# Reading a minibinder interface through its mutants

The target was a ParB N-terminal domain-containing protein from Bradyrhizobium.

Target sequence: MNRIGRRTAIAMLLIVAFAVETWPIDRLRPYERNSRRHAPEQIEQIAASIRQWGWTMPILAADDGTVLAGHGRLAAGKLLGFTEVPVIVALGWTEQQKRAYVIADNRLTDASD

Starting binder sequence: PSLFEKFNAVLYEQLEEKFSGMSDDEIVEFFENPEAIAEFFKNAEIPEELEPFGGRLKKEAAEEMLKSEKRQKKLKEAVEQLKKILKENQ

Predicted complex (target, then binder):
């Protein structure tokens, strides 16, 4: 088997294992603080990338629609007029777990300042 | 990159290493075995900085692979696609 076949097999497995779904974009609820992490210019750059290459990385969301990762892609998708987006669902997360993830992700960003 | 992007890259690398030691038939057999897939995700090693959320994600992937009829149906569809891809590339 060649390298392309192995990469395809891995991608297929990850899509199944994480149950990538297509959601109406209006179902997603951005975490208010994270919407401030992306300058308008950065959002436009993400939108240009999506226009050129398509939507390559799904948004990570809790089952209640709370966005855990991908706020920039969500904002860019809205800018581009997308009605549906690819989502990975983090099943059964509590409010504490959702908050802990957002704090941890923000700390990694702050640490790189 | 985000924590999720780093987490995905770690799993991708471990799967690439695992598959590099397997024949095409062995890869198909792995896909056909939800218990083997669940065991991979259950035991996947991730860096400590990713463990708080990555541990939950990989545990959920393992559990849903075993108990979700929808997940297993999608797996069977993926197996059929995989078999076609591997035969056409031989």
């Amino acid at each position: 088997m060649n390298r392309i076949g192995r990469r395809t097999a891995i991608a297929m497995l990850l899509i199944v294992a994480f149950a990538v779904e297509t959601w109406p974009i209006d179902r997603l609820r951005p975490y208010e603080r994270n919407s401030r992490r992306h300058a308008p210019e950065q959002i436009e750059q993400i939108a240009a990338s999506i226009r050129q290459w398509g939507w390559t990385m799904p948004i990570l969301a809790a089952d209640d629609g709370t966005v855990l990762a991908g706020h920039g892609r969500l904002a860019a998708g809205k800018l581009l007029g997308f009605t549906e987006v690819p989502v990975i669902v983090a099943l059964g997360w509590t409010e504490q777990q959702k908050r802990a993830y957002v704090i941890a992700d923000n700390r990694l960003t702050d640490a790189s300042d | 990159p985000s924590l999720f992007e780093k987490f995905n890259a770690v799993l991708y690398e471990q799967l690439e290493e695992k598959f590099s030691g397997m024949s095409d038939d062995e890869i198909v057999e792995f896909f056909e075995n939800p218990e083997a897939i669940a065991e991979f995700f259950k035991n996947a090693e991730i860096p400590e900085e990713l463990e708080p959320f990555g541990g939950r994600l990989k545990k959920e992937a393992a559990e849903e692979m075993l108990k979700s009829e929808k997940r297993q149906k999608k797996l069977k569809e993926a197996v059929e696609q995989l078999k076609k891809i591997l035969k056409e590339n031989q």

All structures and binding outcomes here came from computation, and none was measured.

## 1. K6R

K6R was predicted to leave binding essentially unchanged, so the starting design remained the parent. Neither lysine nor arginine at this position in the binder's helix 1 made consistent contact with the target, and the swap preserved the positive charge.

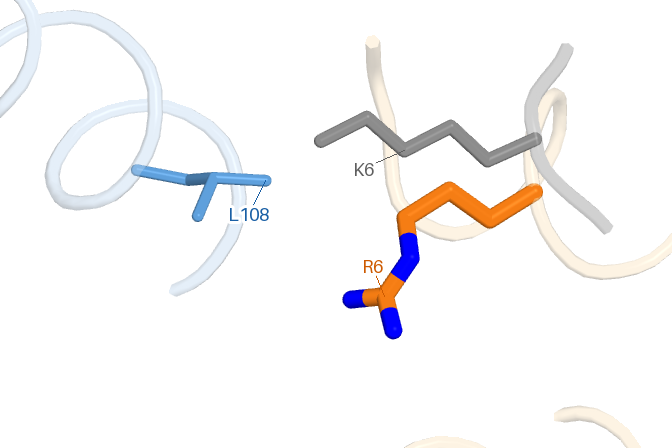
K6R near target L108, with the old side chain gray, the new one orange and the target blue. In every panel, a dashed line is a polar contact in that particular model; the description keeps to bonds found in a majority of the models.

## 2. E16R + L75F

E16R + L75F was predicted to diminish binding and was discarded. In the parent, binder E16 (helix 1) lay against target I10, and binder L75 (helix 5) against target V16. The mutant could not be placed reliably on the target, so the charge reversal and the added bulk both remained possible causes.

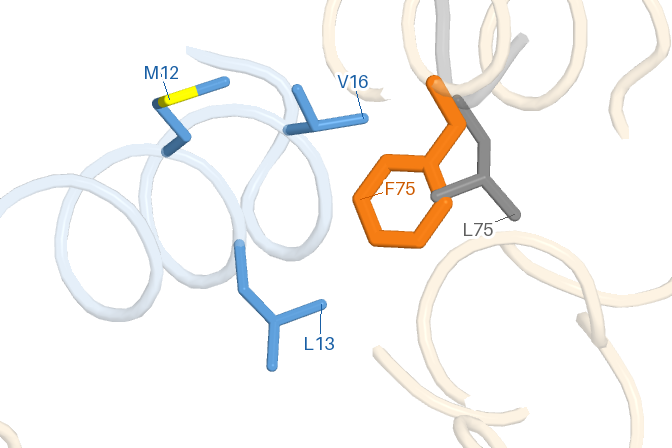
L75F with target M12, L13 and V16.

## 3. L82T

Predicted binding was diminished by L82T, which was dropped. The leucine, in binder helix 5, had only grazed target A9 and M12, and the mutant's binding geometry was uncertain. Such light contacts did not explain the loss, though a polar, β-branched threonine might have unsettled the helix.

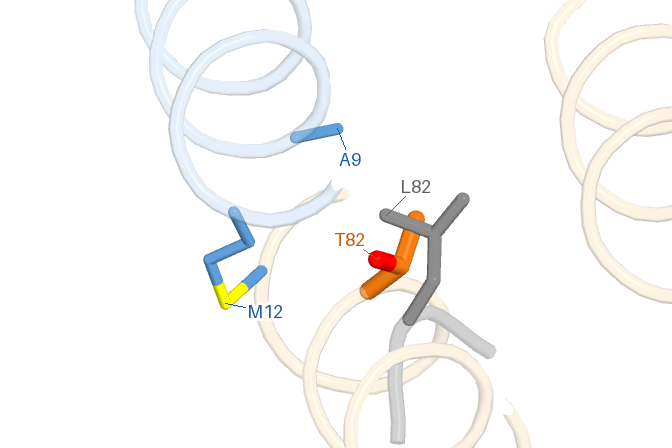
L82T with target A9 and M12.

## 4. L86Y

L86Y made no appreciable difference to predicted binding, and the parent stood. This helix 5 side chain moved from target M1 to target G5. Elsewhere, binder E16 gained a salt bridge to target R6, while binder F19 and D24 lost hydrogen bonds, so the changes may have offset one another.

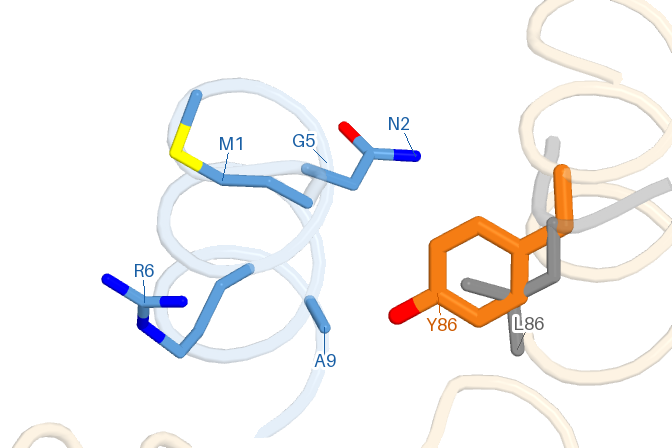
L86Y with target M1, N2, G5, R6 and A9.

## 5. F4L + F53Y

With F4L + F53Y, predicted binding held level, and the pair was not kept. In binder helix 1, L4 retained the phenylalanine's contacts with target M57 and I88 but lost target L60. In binder helix 4, Y53 stayed against target Y101 and exchanged target W93 for A100 and A104. Either mutation could have masked an effect of the other.

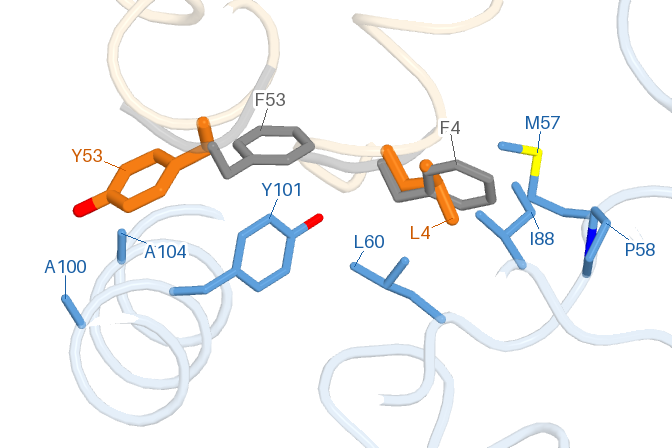
F4L + F53Y with target M57, L60, I88, A100, Y101 and A104.

## 6. N8M

N8M was predicted to boost binding, and this mutant became the parent. The asparagine in binder helix 1 had only brushed target L14, whereas methionine nestled among target L14, F18, M57 and I88. A long, flexible, nonpolar side chain probably suited this hydrophobic patch better than a short amide that prefers hydrogen-bonding partners.

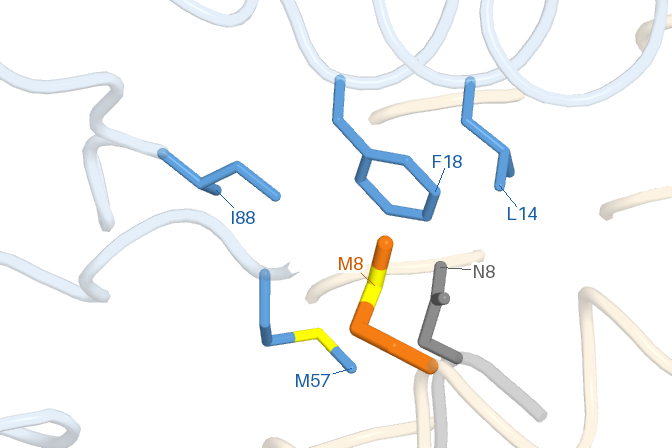
N8M with target L14, F18, M57 and I88.

## 7. I37A + L57D

I37A + L57D was predicted to diminish binding sharply and was rejected. Binder I37 (helix 3) had rested on target L13, and binder L57 (helix 4) on target W93. No dependable arrangement emerged for the mutant complex. Shrinking one hydrophobic side chain and putting a charge on another plausibly undermined the interface, but their shares could not be separated.

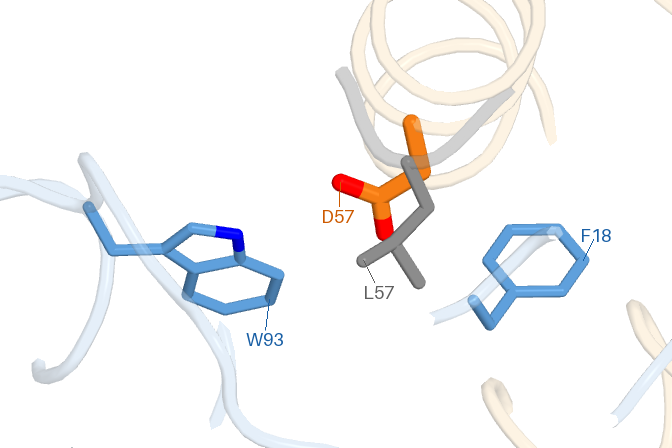
L57D with target F18 and W93.

## 8. F4L + F31Y

F4L + F31Y diminished predicted binding, leaving the N8M parent in place. In that parent, binder F4 contacted target M57, P58, L60, A69 and I88, and of these leucine kept only L60. Binder Y31 (helix 2) preserved the contacts with target A9 and L13 and added a hydrogen bond to the A9 backbone.

The loss of packing at binder position 4 was a plausible cause. However, F4L had been tolerated alongside F53Y in the starting design, so any cost appeared to depend on context.

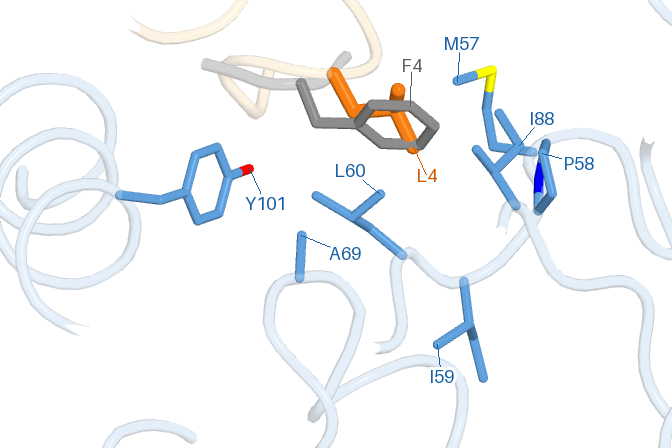
F4L with target M57, P58, L60, A69, I88 and Y101.

## 9. F4D + A78K

The prediction for F4D + A78K was diminished binding, so neither was carried forward. Binder D4 formed a salt bridge with target R73, but lost target P58, L60 and I88 and sat near the like charge of target D105. Binder K78 (helix 5) leaned on target M12 and V16, which alanine had scarcely reached. Both mutations brought charge against nonpolar surface, and the salt bridge may have been too little compensation.

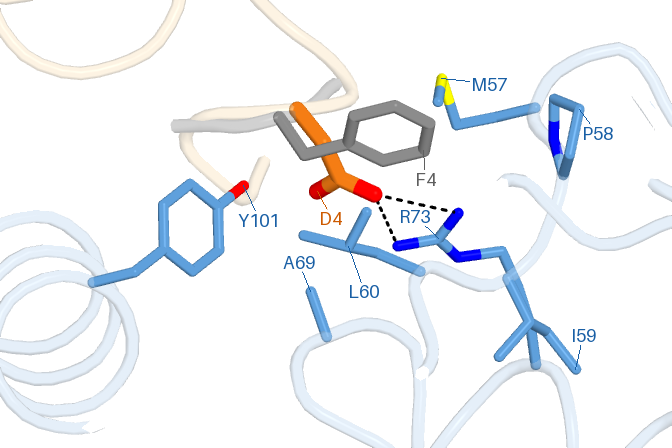
F4D with target M57, P58, L60, A69, R73 and Y101.

## 10. D24N

D24N was predicted to be roughly neutral and was not adopted. The aspartate in binder helix 2 had touched target M1 and hydrogen-bonded to its backbone, while asparagine merely skimmed target N2. This attachment to the target's N-terminus therefore seemed to contribute little.

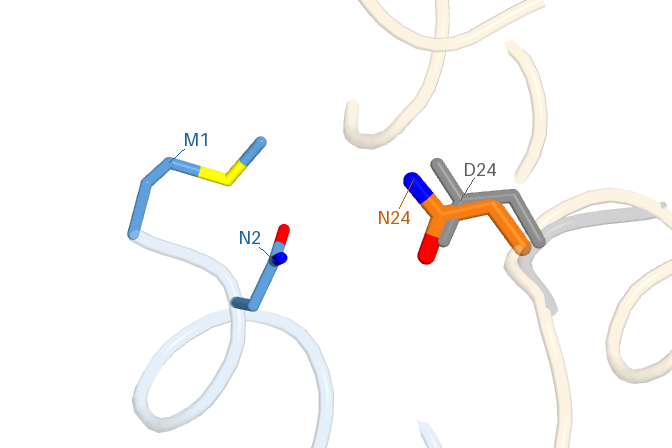
D24N with target M1 and N2.

## 11. F41P

F41P was predicted to diminish binding, and the parent was retained. The ring in binder helix 3 had covered target L14, A17 and F18, whereas proline made no lasting contact. Binder M8 also lost touch with target F18. The missing hydrophobic surface probably mattered, and proline, which lacks a backbone NH, may also have distorted the helix.

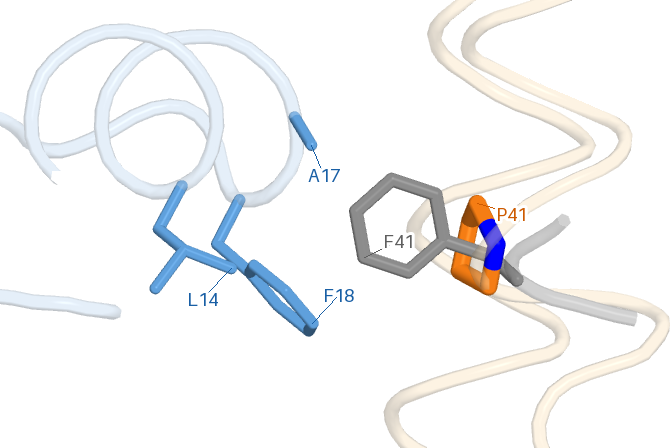
F41P with target L14, A17 and F18.

## 12. F4M + L86Y

Binding was predicted to diminish with F4M + L86Y, and the pair was set aside. Binder M4 kept the backbone hydrogen bond to target Y101, but of the phenylalanine's hydrophobic partners only target L60 remained. Binder Y86 touched target M1, as leucine had. Because L86Y alone had been neutral, F4M was the likelier cause, although that comparison came from an earlier parent.

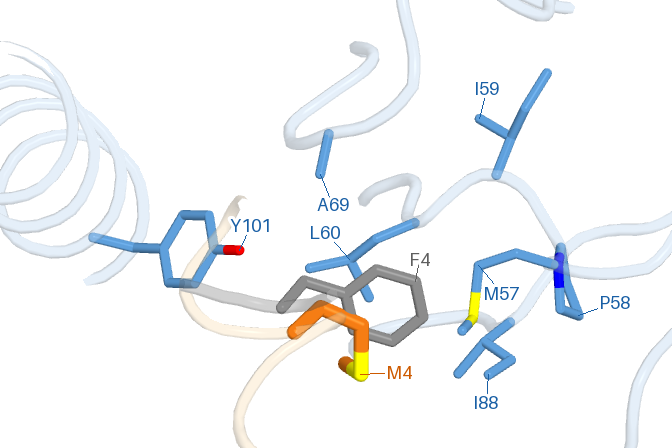
F4M with target M57, P58, L60, A69, I88 and Y101.

## 13. S2D + E60Q

S2D + E60Q boosted predicted binding, and both mutations joined N8M in the new parent. In the binder's N-terminal loop, S2 had made only glancing contacts, while D2 formed a salt bridge with target R73, despite lying near the negative target D105.

In binder helix 4, E60 had hardly met target L91 in the parent. Q60 settled against it and hydrogen-bonded to the backbone of target V89 and L91. An amide can both donate and accept hydrogen bonds, which suits exposed backbone, but neither mutation was tested alone.

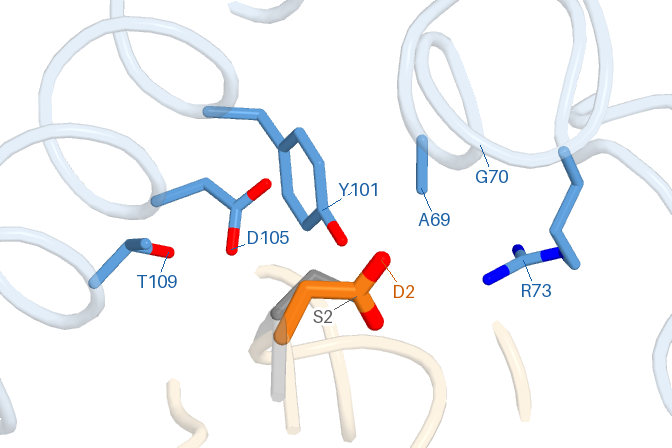
S2D with target A69, R73, Y101 and D105.

## 14. E64N

E64N was predicted to boost binding and was carried into the parent. The glutamate in binder helix 4 had lain against target L91, whereas the shorter asparagine hydrogen-bonded to the backbone of target A17. Trading a charge beside a leucine for a neutral hydrogen-bonding group may explain the gain. A salt bridge between binder E16 and target R6 also appeared and could have contributed.

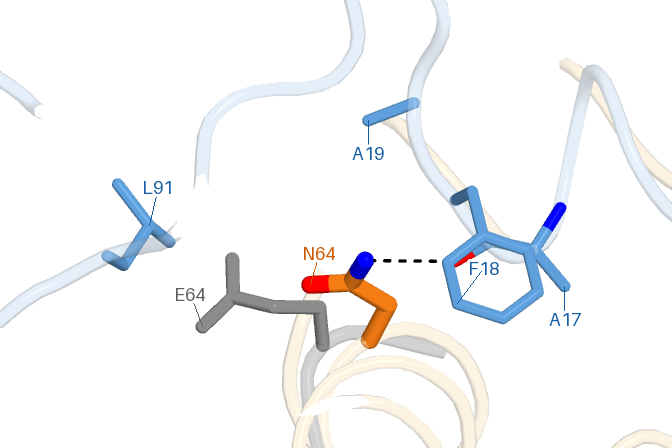
E64N with target A17, F18, A19 and L91.

## 15. R71V

Predicted binding scarcely moved with R71V, so the parent kept its arginine. That residue, in binder helix 5, touched target A19 and hydrogen-bonded to the backbone of target V16. Valine offered a nonpolar contact with target V16 instead, apparently an even trade.

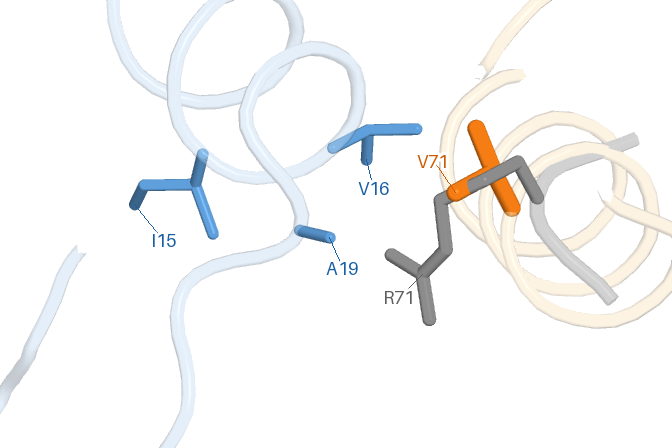
R71V with target I15, V16 and A19.

## 16. K6R + I37V

K6R + I37V was predicted neither to boost nor to diminish binding, and the parent was unchanged. Binder R6 now reached target L108, while binder V37 maintained isoleucine's contact with target L13. The slightly smaller hydrophobic side chain seemed sufficient, at least in this pairing.

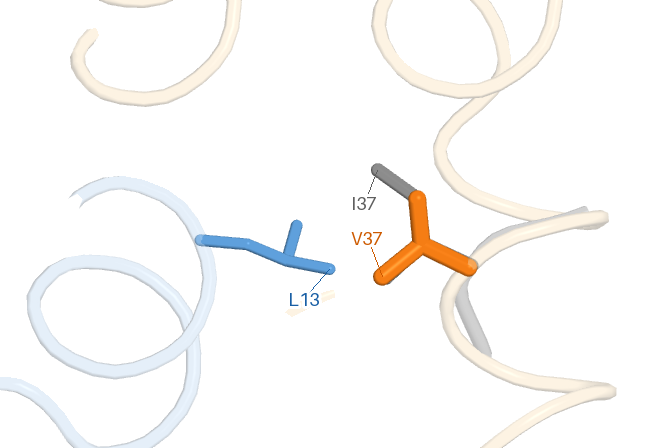
I37V with target L13.

## The final design

The best design carried S2D + N8M + E60Q + E64N. It was predicted to bind far better than the starting design, with a confidently modelled interface.

Final binder sequence: PDLFEKFMAVLYEQLEEKFSGMSDDEIVEFFENPEAIAEFFKNAEIPEELEPFGGRLKKQAAENMLKSEKRQKKLKEAVEQLKKILKENQ

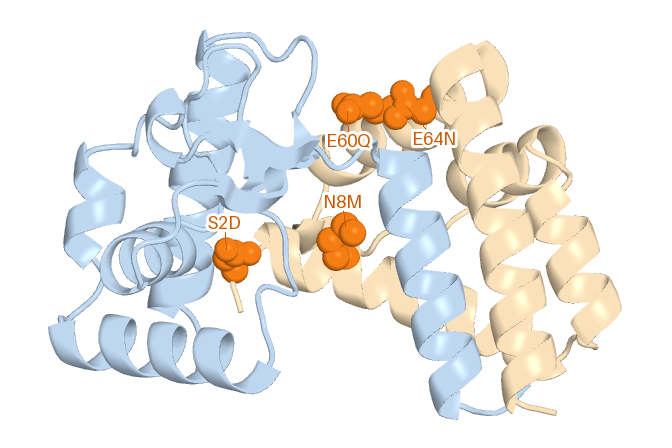
The final complex, with the target pale blue, the binder pale orange and side chains that differ from the start as orange spheres.

## What the target wanted from a binder

The predictions favored hydrophobic coverage of the target's first helix and the surface beside it. The clearest case was methionine at binder position 8, against target L14, F18 and M57. Binder F41 covered target L14, A17 and F18, and binder F4 met target L60, A69 and I88. Once M8 was present, every mutant replacing F4 fared worse, though each carried a second mutation. Nonpolar side chains at binder positions 37, 57 and 75 met target L13, W93 and V16, respectively, but were likewise tested only in pairs.

Beside exposed target backbone, the predictions favored neutral amides: binder N64 at target A17 and, less certainly, binder Q60 at target V89 and L91. Acidic binder E5 and E16 paired with target R73 and R6. Binder D2 arrived with Q60, but its salt bridge was absent from the final model, leaving its value uncertain. Binder positions 6, 24, 71 and 86 tolerated the single substitutions tried.

The predictions argued against proline at binder position 41, threonine at 82 and, with the caution due to paired mutations, charges in place of hydrophobic contacts at 4 and 57.